Q: What is the target, and where is its site?

A: It is a Bacillota protein containing a dinitrogenase iron-molybdenum cofactor biosynthesis domain. The site spans strand residues and the neighbouring helices and loops.

Q: The target sequence is: MMRIAIPLADGDVAPHVGHCRSYLIADVEDGKVVHTEEVANPGHGPGGPPPVFLANQGVNLVLAWGIPQHARELFRRHGVEYIVGCHGEARRVLQDYLAGTLKLTDQGLEGDGCSCH

The starting binder, a nanobody, is: EVQLLESGGGEVQPGGSLRLSCAASGFTVSDYYMSWYRQAPGKQREWVSYIGIAGFTYYAESVKGRFTISRDNAKNTLYLQMSSLRAEDTAVYYCAKADFMVPGGGQNEENLVWGQGTLVTVKP

Predicted starting complex, target first:
Amino acid sequence: MMRIAIPLADGDVAPHVGHCRSYLIADVEDGKVVHTEEVANPGHGPGGPPPVFLANQGVNLVLAWGIPQHARELFRRHGVEYIVGCHGEARRVLQDYLAGTLKLTDQGLEGDGCSCH
Amino acid sequence: EVQLLESGGGEVQPGGSLRLSCAASGFTVSDYYMSWYRQAPGKQREWVSYIGIAGFTYYAESVKGRFTISRDNAKNTLYLQMSSLRAEDTAVYYCAKADFMVPGGGQNEENLVWGQGTLVTVKP
Repeated sequence: MMRIAIPLADGDVAPHVGHCRSYLIADVEDGKVVHTEEVANPGHGPGGPPPVFLANQGVNLVLAWGIPQHARELFRRHGVEYIVGCHGEARRVLQDYLAGTLKLTDQGLEGDGCSCH
Repeated sequence: EVQLLESGGGEVQPGGSLRLSCAASGFTVSDYYMSWYRQAPGKQREWVSYIGIAGFTYYAESVKGRFTISRDNAKNTLYLQMSSLRAEDTAVYYCAKADFMVPGGGQNEENLVWGQGTLVTVKP
């Protein structure tokens, strides 16, 4: 079983992994979603910064638009995988990821805007 | 320029072992999902294994318990340690760089950057 988190902004993937009111948490078994819930982002509460909070929620993978470098380091340190450049409706992003058809935007991935790579 | 150069292939007896290497240039391997694929003669290329950015490893059922994927960040190199090799493991093995991977390996091929491959032959 894999637990996936997506930061939410009005049903869409939030532009910043830590600037959101809630996360969509999905439990996935054999490539299929078996449970979802929305979990409030505690902000500056006792859960720590977003990577630590999500790791403590048992999250294995974060699908996000933007993740700053310091948060990427914390995710790696706490054993949480992440994908940047996820854009659009969060539930559609989740389904496209599981189907292997997800398309990523350059803006969340490298921040340089170059498409020649 | 992004380049992936596989090496370490060769002939081996059934039950034998090989270690494949994939030297990367133009990017840092630990910033990406890195994977191994293989293509047996007359078959479609199939996913073998991947290692995620946080270091989690995933394997196709056919190689689980026999193959180990790893990386050496100081050498910017991806490895595939293969053991208990069987005739059906005969294939050209490719390393690939991806922006994401799905467990089971199914994904949009356009986001993959491929190496040239290294041949592994397991004698009958």

How should I read the comparisons?

A: Every structure and outcome reflects a computed view of the interface, not a laboratory measurement. Each trial mutates the best design so far, called the template. Numbering is sequential along each chain and follows no antibody scheme.

Q: Trial 1 is Y33I/G55N. In CDR1, Y33 hydrogen-bonds to the target's Y82 backbone and rests against its I83; in CDR2, G55 grazes target E81. What is the predicted effect on binding?

A: Strongly negative. No reliable pose emerges. Isoleucine cannot make tyrosine's hydrogen bond, which may matter, but either mutation could be responsible.

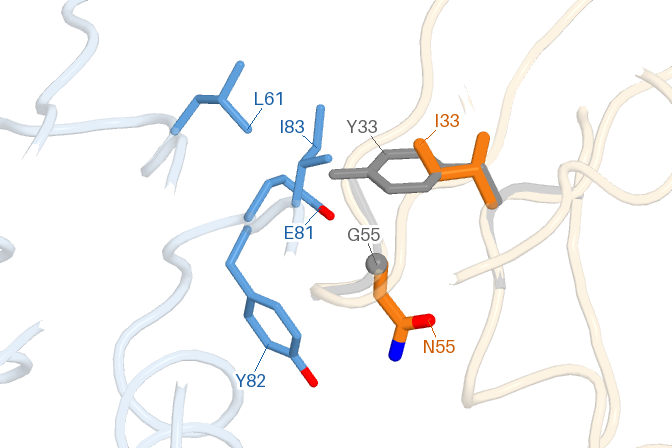
Y33I/G55N is laid onto the template's pose, with old side chains gray, new ones orange, and target L61, E81, Y82 and I83 blue. The close-ups each come from a single predicted structure, whose polar contacts are dashed; the discussion ignores those that don't recur across predictions.

Q: Trial 2, Y33S/V102L, changes that tyrosine along with V102 in CDR3, which lies against target Y97. Would the predictions prefer it over the template?

A: No, they favor the template by far, and the variant's placement is uncertain. Serine keeps a hydroxyl but is probably too short to reach the target's backbone.

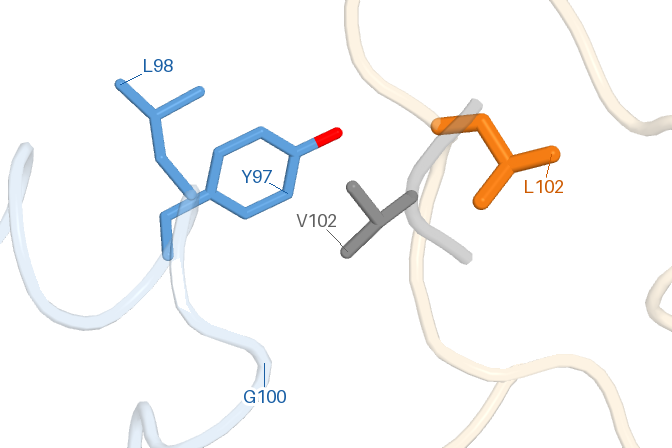
V102L is shown beside target Y97, L98 and G100.

Q: Trial 3 is G52R/F100M. G52 in CDR2 brushes target E81, while F100 in CDR3 nestles among target I83, Y97, G100, L102 and L104. Which way does predicted affinity move?

A: Sharply downward, with no dependable pose. Arginine may crowd CDR2 despite the nearby negative charge, and flexible methionine may fill the hydrophobic patch less well than a ring.

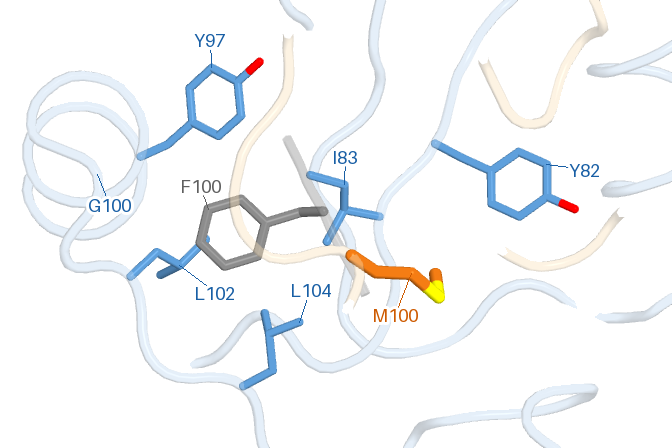
F100M is shown among target I83, Y97, L102 and L104.

Q: Trial 4, Y33L/F100W, replaces both binder rings that touch target I83. What is the expected effect on binding?

A: Very negative, and the binder cannot be placed confidently. Leucine lacks the hydroxyl and tryptophan may be too bulky, though their effects are not separated.

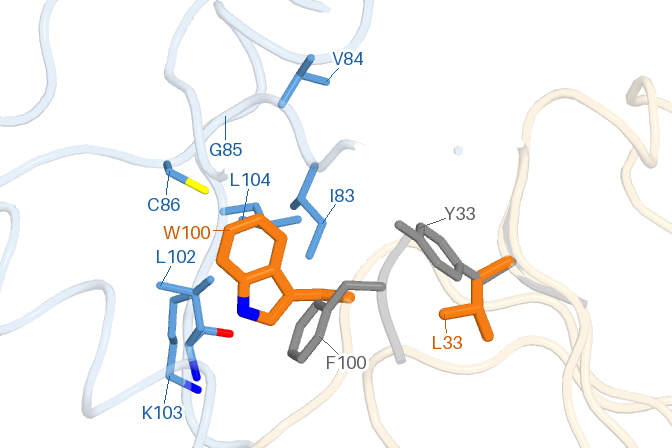
Y33L/F100W is overlaid on the template's pose near target I83, L102 and L104.

Q: Trial 5 is I53V. This CDR2 isoleucine leans on target R76 and Y82, and its backbone hydrogen-bonds to target E81. Would the variant be preferred?

A: Yes, it is predicted to bind better and becomes the template. V53 keeps the backbone bond and the contact with target Y82, and now touches E81 instead of R76. Valine is also branched near the backbone but is a carbon smaller, so it may sit more comfortably against the strand.

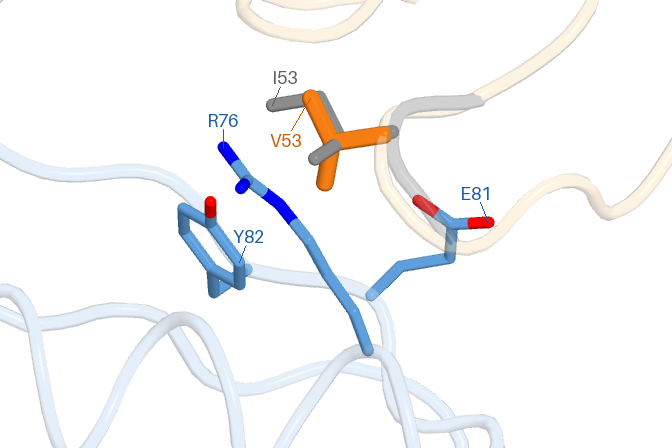
I53V is shown with target R76, E81 and Y82.

Q: Trial 6 is A54S/Q107A. A54 in CDR2 sits against target G79 and E81, bonding to the latter through its own backbone. Q107 in CDR3 skims target G100. Where does computed affinity go?

A: Far downward, without a trustworthy pose. Serine may put an unsatisfied hydroxyl into a snug space, although Q107A could contribute.

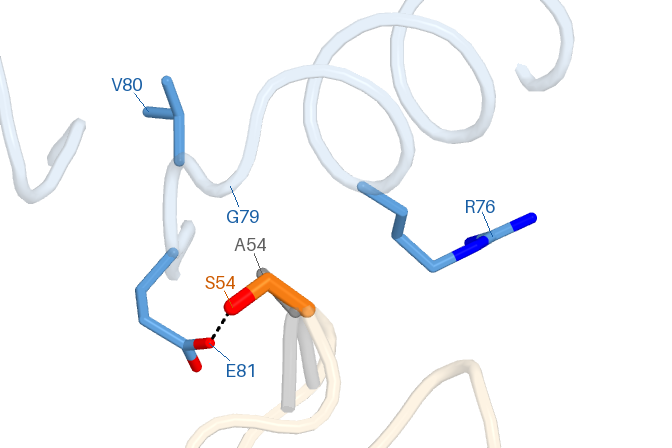
A54S appears beside target R76, G79, V80 and E81.

Q: Trial 7, Y33V/V102K, replaces the tyrosine bonded to target Y82 and the valine resting on target Y97. What is the modelled effect on binding?

A: Heavily negative, and the pose is unresolved. Plausibly, valine at 33 cannot replace the ring and its hydrogen bond, while lysine brings a charge to a nonpolar contact.

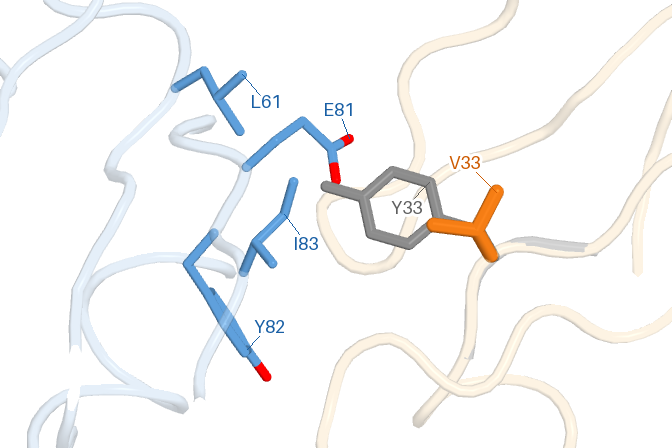
Y33V is laid onto the template's pose near target L61, E81, Y82 and I83.

Q: Trial 8 is V53I/F100L. V53 lies along target E81 and Y82, and F100 contacts target I83, Y97, G100 and L102. Would this variant be favored?

A: No, the template is predicted to bind far better, and the variant has no convincing pose. It reverses the helpful I53V, and leucine may also fit the patch less well than phenylalanine.

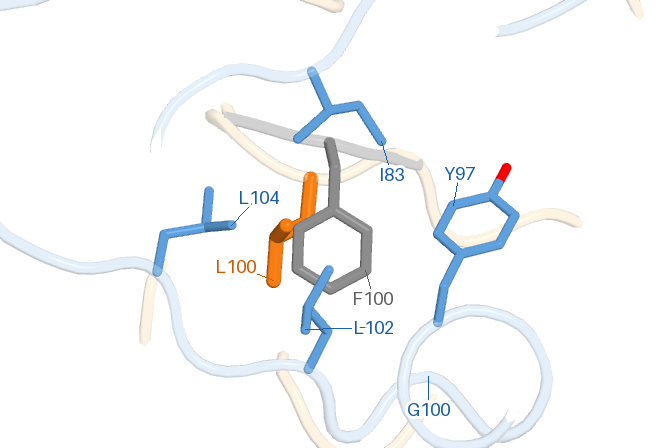
F100L is overlaid on the template's pose among target I83, Y97, L102 and L104.

Q: Trial 9, V53N/K97Y, changes the same valine and the binder's K97, a CDR3 residue with no consistent target contact. Which direction does predicted affinity take?

A: Steeply downward, with no reliable placement. Asparagine may be too polar to lie against target Y82, or K97Y may disturb the shape of CDR3.

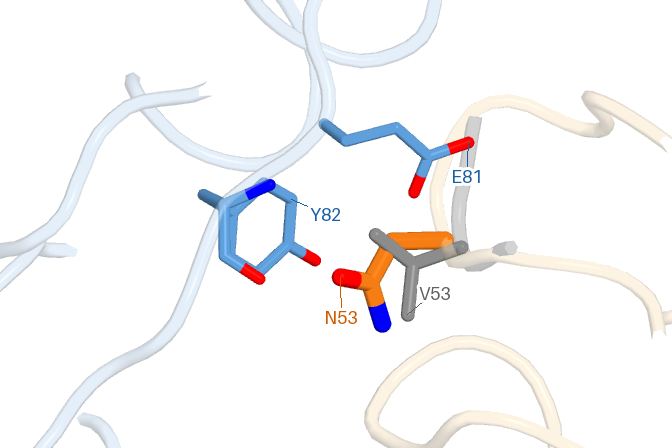
V53N is shown next to target E81 and Y82.

Q: Trial 10 is A54H/Q107Y. A54 sits close against target G79 and E81, and Q107 just reaches target G100. What is the computed effect on binding?

A: Strongly negative, leaving the pose in doubt. Histidine may not fit where alanine does. As with A54S, though, position 107 changes too, so the cause stays open.

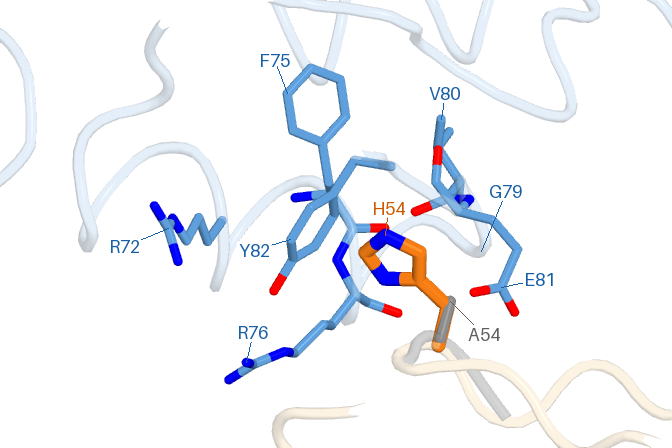
A54H is laid onto the template's pose near target F75, R76, G79 and E81.

Q: Trial 11 is F100Y/G106R, both in CDR3. F100 occupies the patch around target I83, Y97 and L102, and G106 brushes target A99 and G100. Would it be preferred over the template?

A: Yes, it is predicted to bind better, and both mutations carry forward. Y100 contacts target I83, Y97, L102 and L104 and hydrogen-bonds to the L102 backbone. The binder's N108 trades its bond to target G100 for one to that same backbone, while R106 makes only glancing contact. Tyrosine probably suits a hydrophobic patch edged by exposed backbone, but its contribution is not isolated.

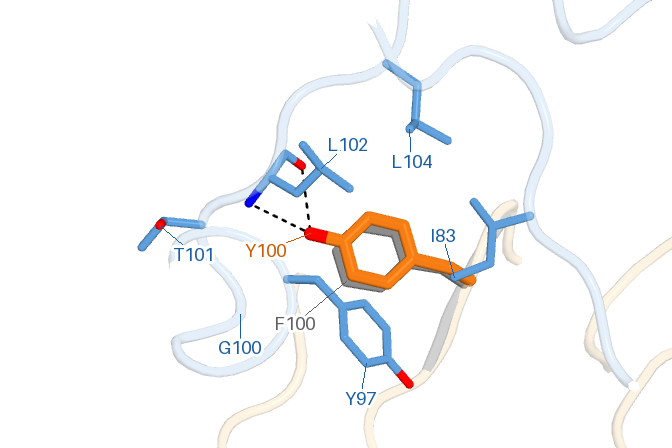
F100Y is shown among target I83, Y97, G100, L102 and L104.

Q: Trial 12 is V53I/V102L. V53 touches target E81 and Y82, and V102 now rests on target Y97 and L98. Which way does expected affinity move?

A: Far downward. I53 keeps its backbone bond but packs only against target Y82, and the binder's L102 shifts to target G100. Binder N108 loses its hydrogen bond, although Y33 gains one to target E81. The larger side chains may nudge both loops out of their best fit.

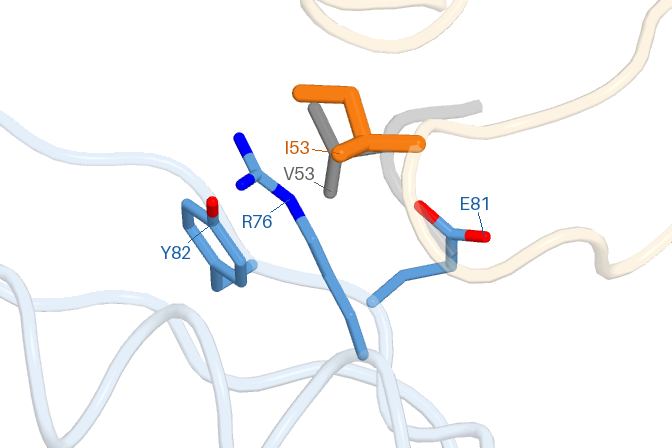
V53I appears with target R76, E81 and Y82.

Q: Trial 13 is N108F. This CDR3 asparagine hydrogen-bonds to the backbone of target L102. What is the predicted effect on binding?

A: Severely negative, and no credible pose remains. Here a single mutation is responsible. Phenylalanine's side chain is bulky and cannot make that bond, suggesting that a small polar residue suits this target loop.

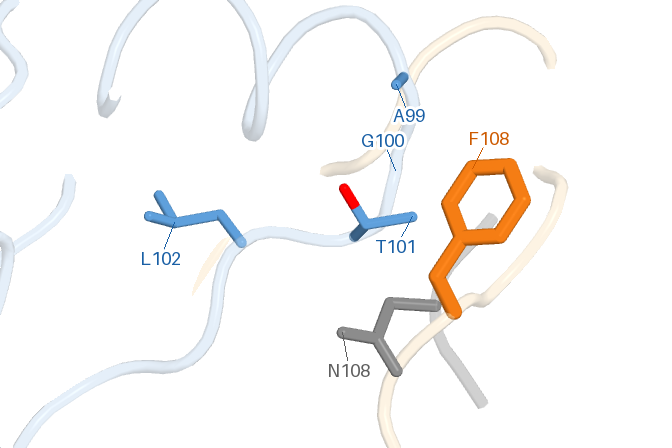
N108F is overlaid on the template's pose beside target A99, G100, T101 and L102.

Q: Trial 14 is F56K/Q107V. F56 in CDR2 covers target G79 and E81, with a backbone bond to E81; Q107 has no lasting contact in this template. Would the variant be preferred?

A: Yes, modelled binding improves, making this the new template. K56 keeps the bond and packing with target E81, and V107 grazes target G100. Binder A54 gains contact with target R76, and binder Y100 and N108 gain bonds to the target's G100 backbone. In exchange, N108 releases target L102 and V53 stops packing against target E81. Lysine may complement the glutamate's charge, but no salt bridge is evident, and Q107V could equally help by reshaping CDR3.

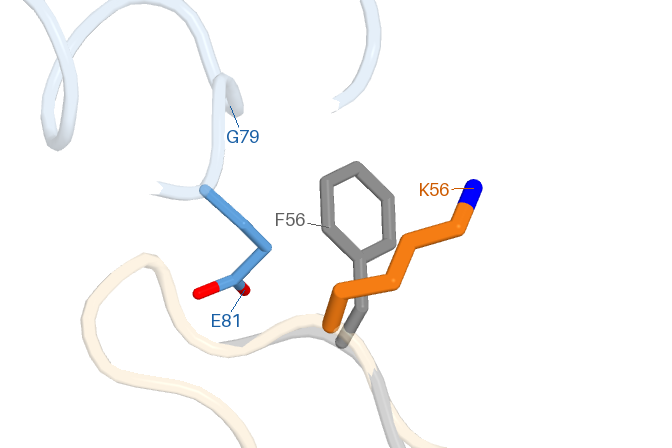
F56K is shown beside target G79 and E81.

Q: Trial 15 applies V53I/V102L to this template, where V53 leans on target Y82 and V102 on target Y97. Where does predicted affinity go?

A: Sharply downward. I53 keeps valine's contacts, and the binder's L102 spreads over target Y97, L98 and G100. However, binder G55 and N108 lose their backbone bonds to target E81 and G100, respectively. The added bulk seems to cost backbone alignment.

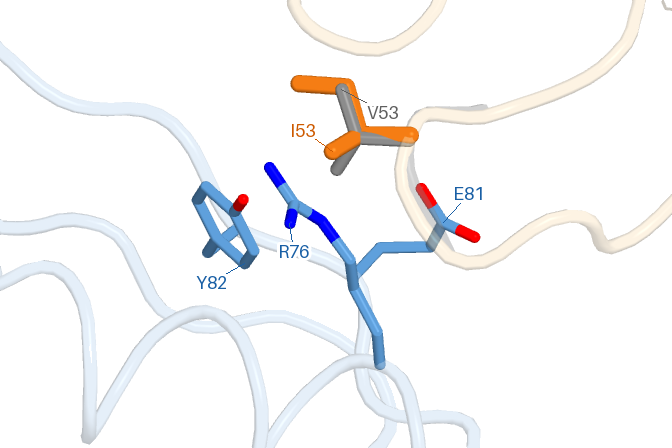
V53I is drawn against target R76, E81 and Y82.

Q: Trial 16 is V102L alone, changing the valine against target Y97. What is the expected effect on binding?

A: Negative, though less so than the pair. Leucine again reaches target Y97, L98 and G100, but binder Y100 and N108 lose their bonds to the G100 backbone. The longer side chain probably displaces CDR3, so broader contact need not mean better fit. The comparison also suggests that V53I adds its own penalty.

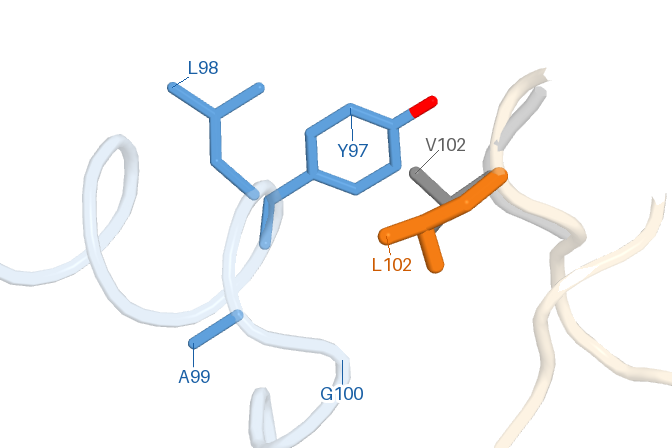
V102L appears beside target Y97, L98, A99 and G100.

Q: Trial 17 is V53I/Y100I. V53 rests on target Y82, while Y100 fills the hydrophobic patch and bonds to the backbone of target G100 and L102. Would this variant be favored?

A: No, the template is predicted to bind better. I100 keeps the hydrophobic contacts but loses those bonds. I53 adds contact with target R76, and binder Y33 gains a bond to target E81. The missing hydroxyl is a plausible cost, but V53I could also explain the decline.

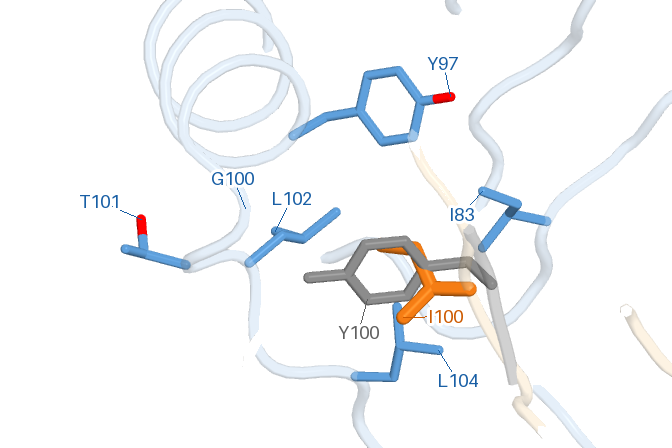
Y100I is shown among target I83, Y97, G100, L102 and L104.

Q: Which design ranks best overall?

A: The one from trial 14, carrying I53V/F56K/F100Y/G106R/Q107V. It is predicted to bind far better than the start, with a confidently modelled interface. Its sequence is: EVQLLESGGGEVQPGGSLRLSCAASGFTVSDYYMSWYRQAPGKQREWVSYIGVAGKTYYAESVKGRFTISRDNAKNTLYLQMSSLRAEDTAVYYCAKADYMVPGGRVNEENLVWGQGTLVTVKP

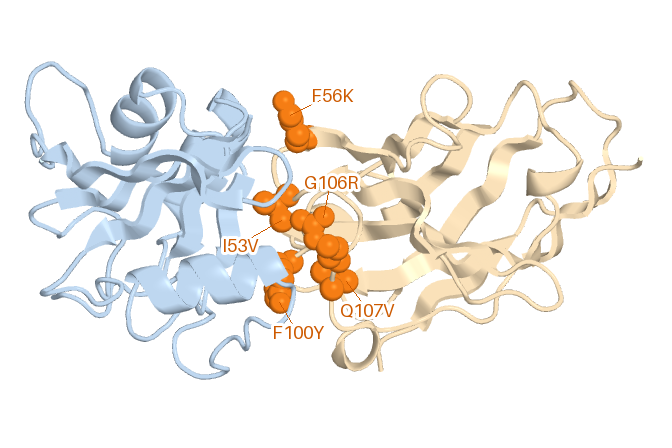
The final complex shows the target in pale blue and the binder in pale orange, with side chains that differ from the start as orange spheres.

Q: What does this target want from a binder?

A: The predictions favor a close fit along the target's E81 to I83 strand and against its Y97 to L104 stretch. At the strand, binder Y33 supplies a ring and a hydrogen bond, while the backbone of binder residues 53 to 56 bonds to target E81. Valine is favored over isoleucine at 53, small alanine and glycine remain at 54 and 55, and lysine is accommodated at 56.

In CDR3, the favored design has tyrosine at 100, combining hydrophobic packing with bonds to the target's backbone, compact valine at 102, and polar asparagine at 108. Binder M101 adds a backbone bond to target Y97, while D99 and P103 rest on target L104 and M2, respectively. Binder R106 and V107 are peripheral, and their individual value is unknown.

The clearest things to avoid are extra bulk at binder positions 53 and 102 and phenylalanine at 108. Replacing binder Y33 or A54 also fares badly in every prediction, although always alongside another mutation.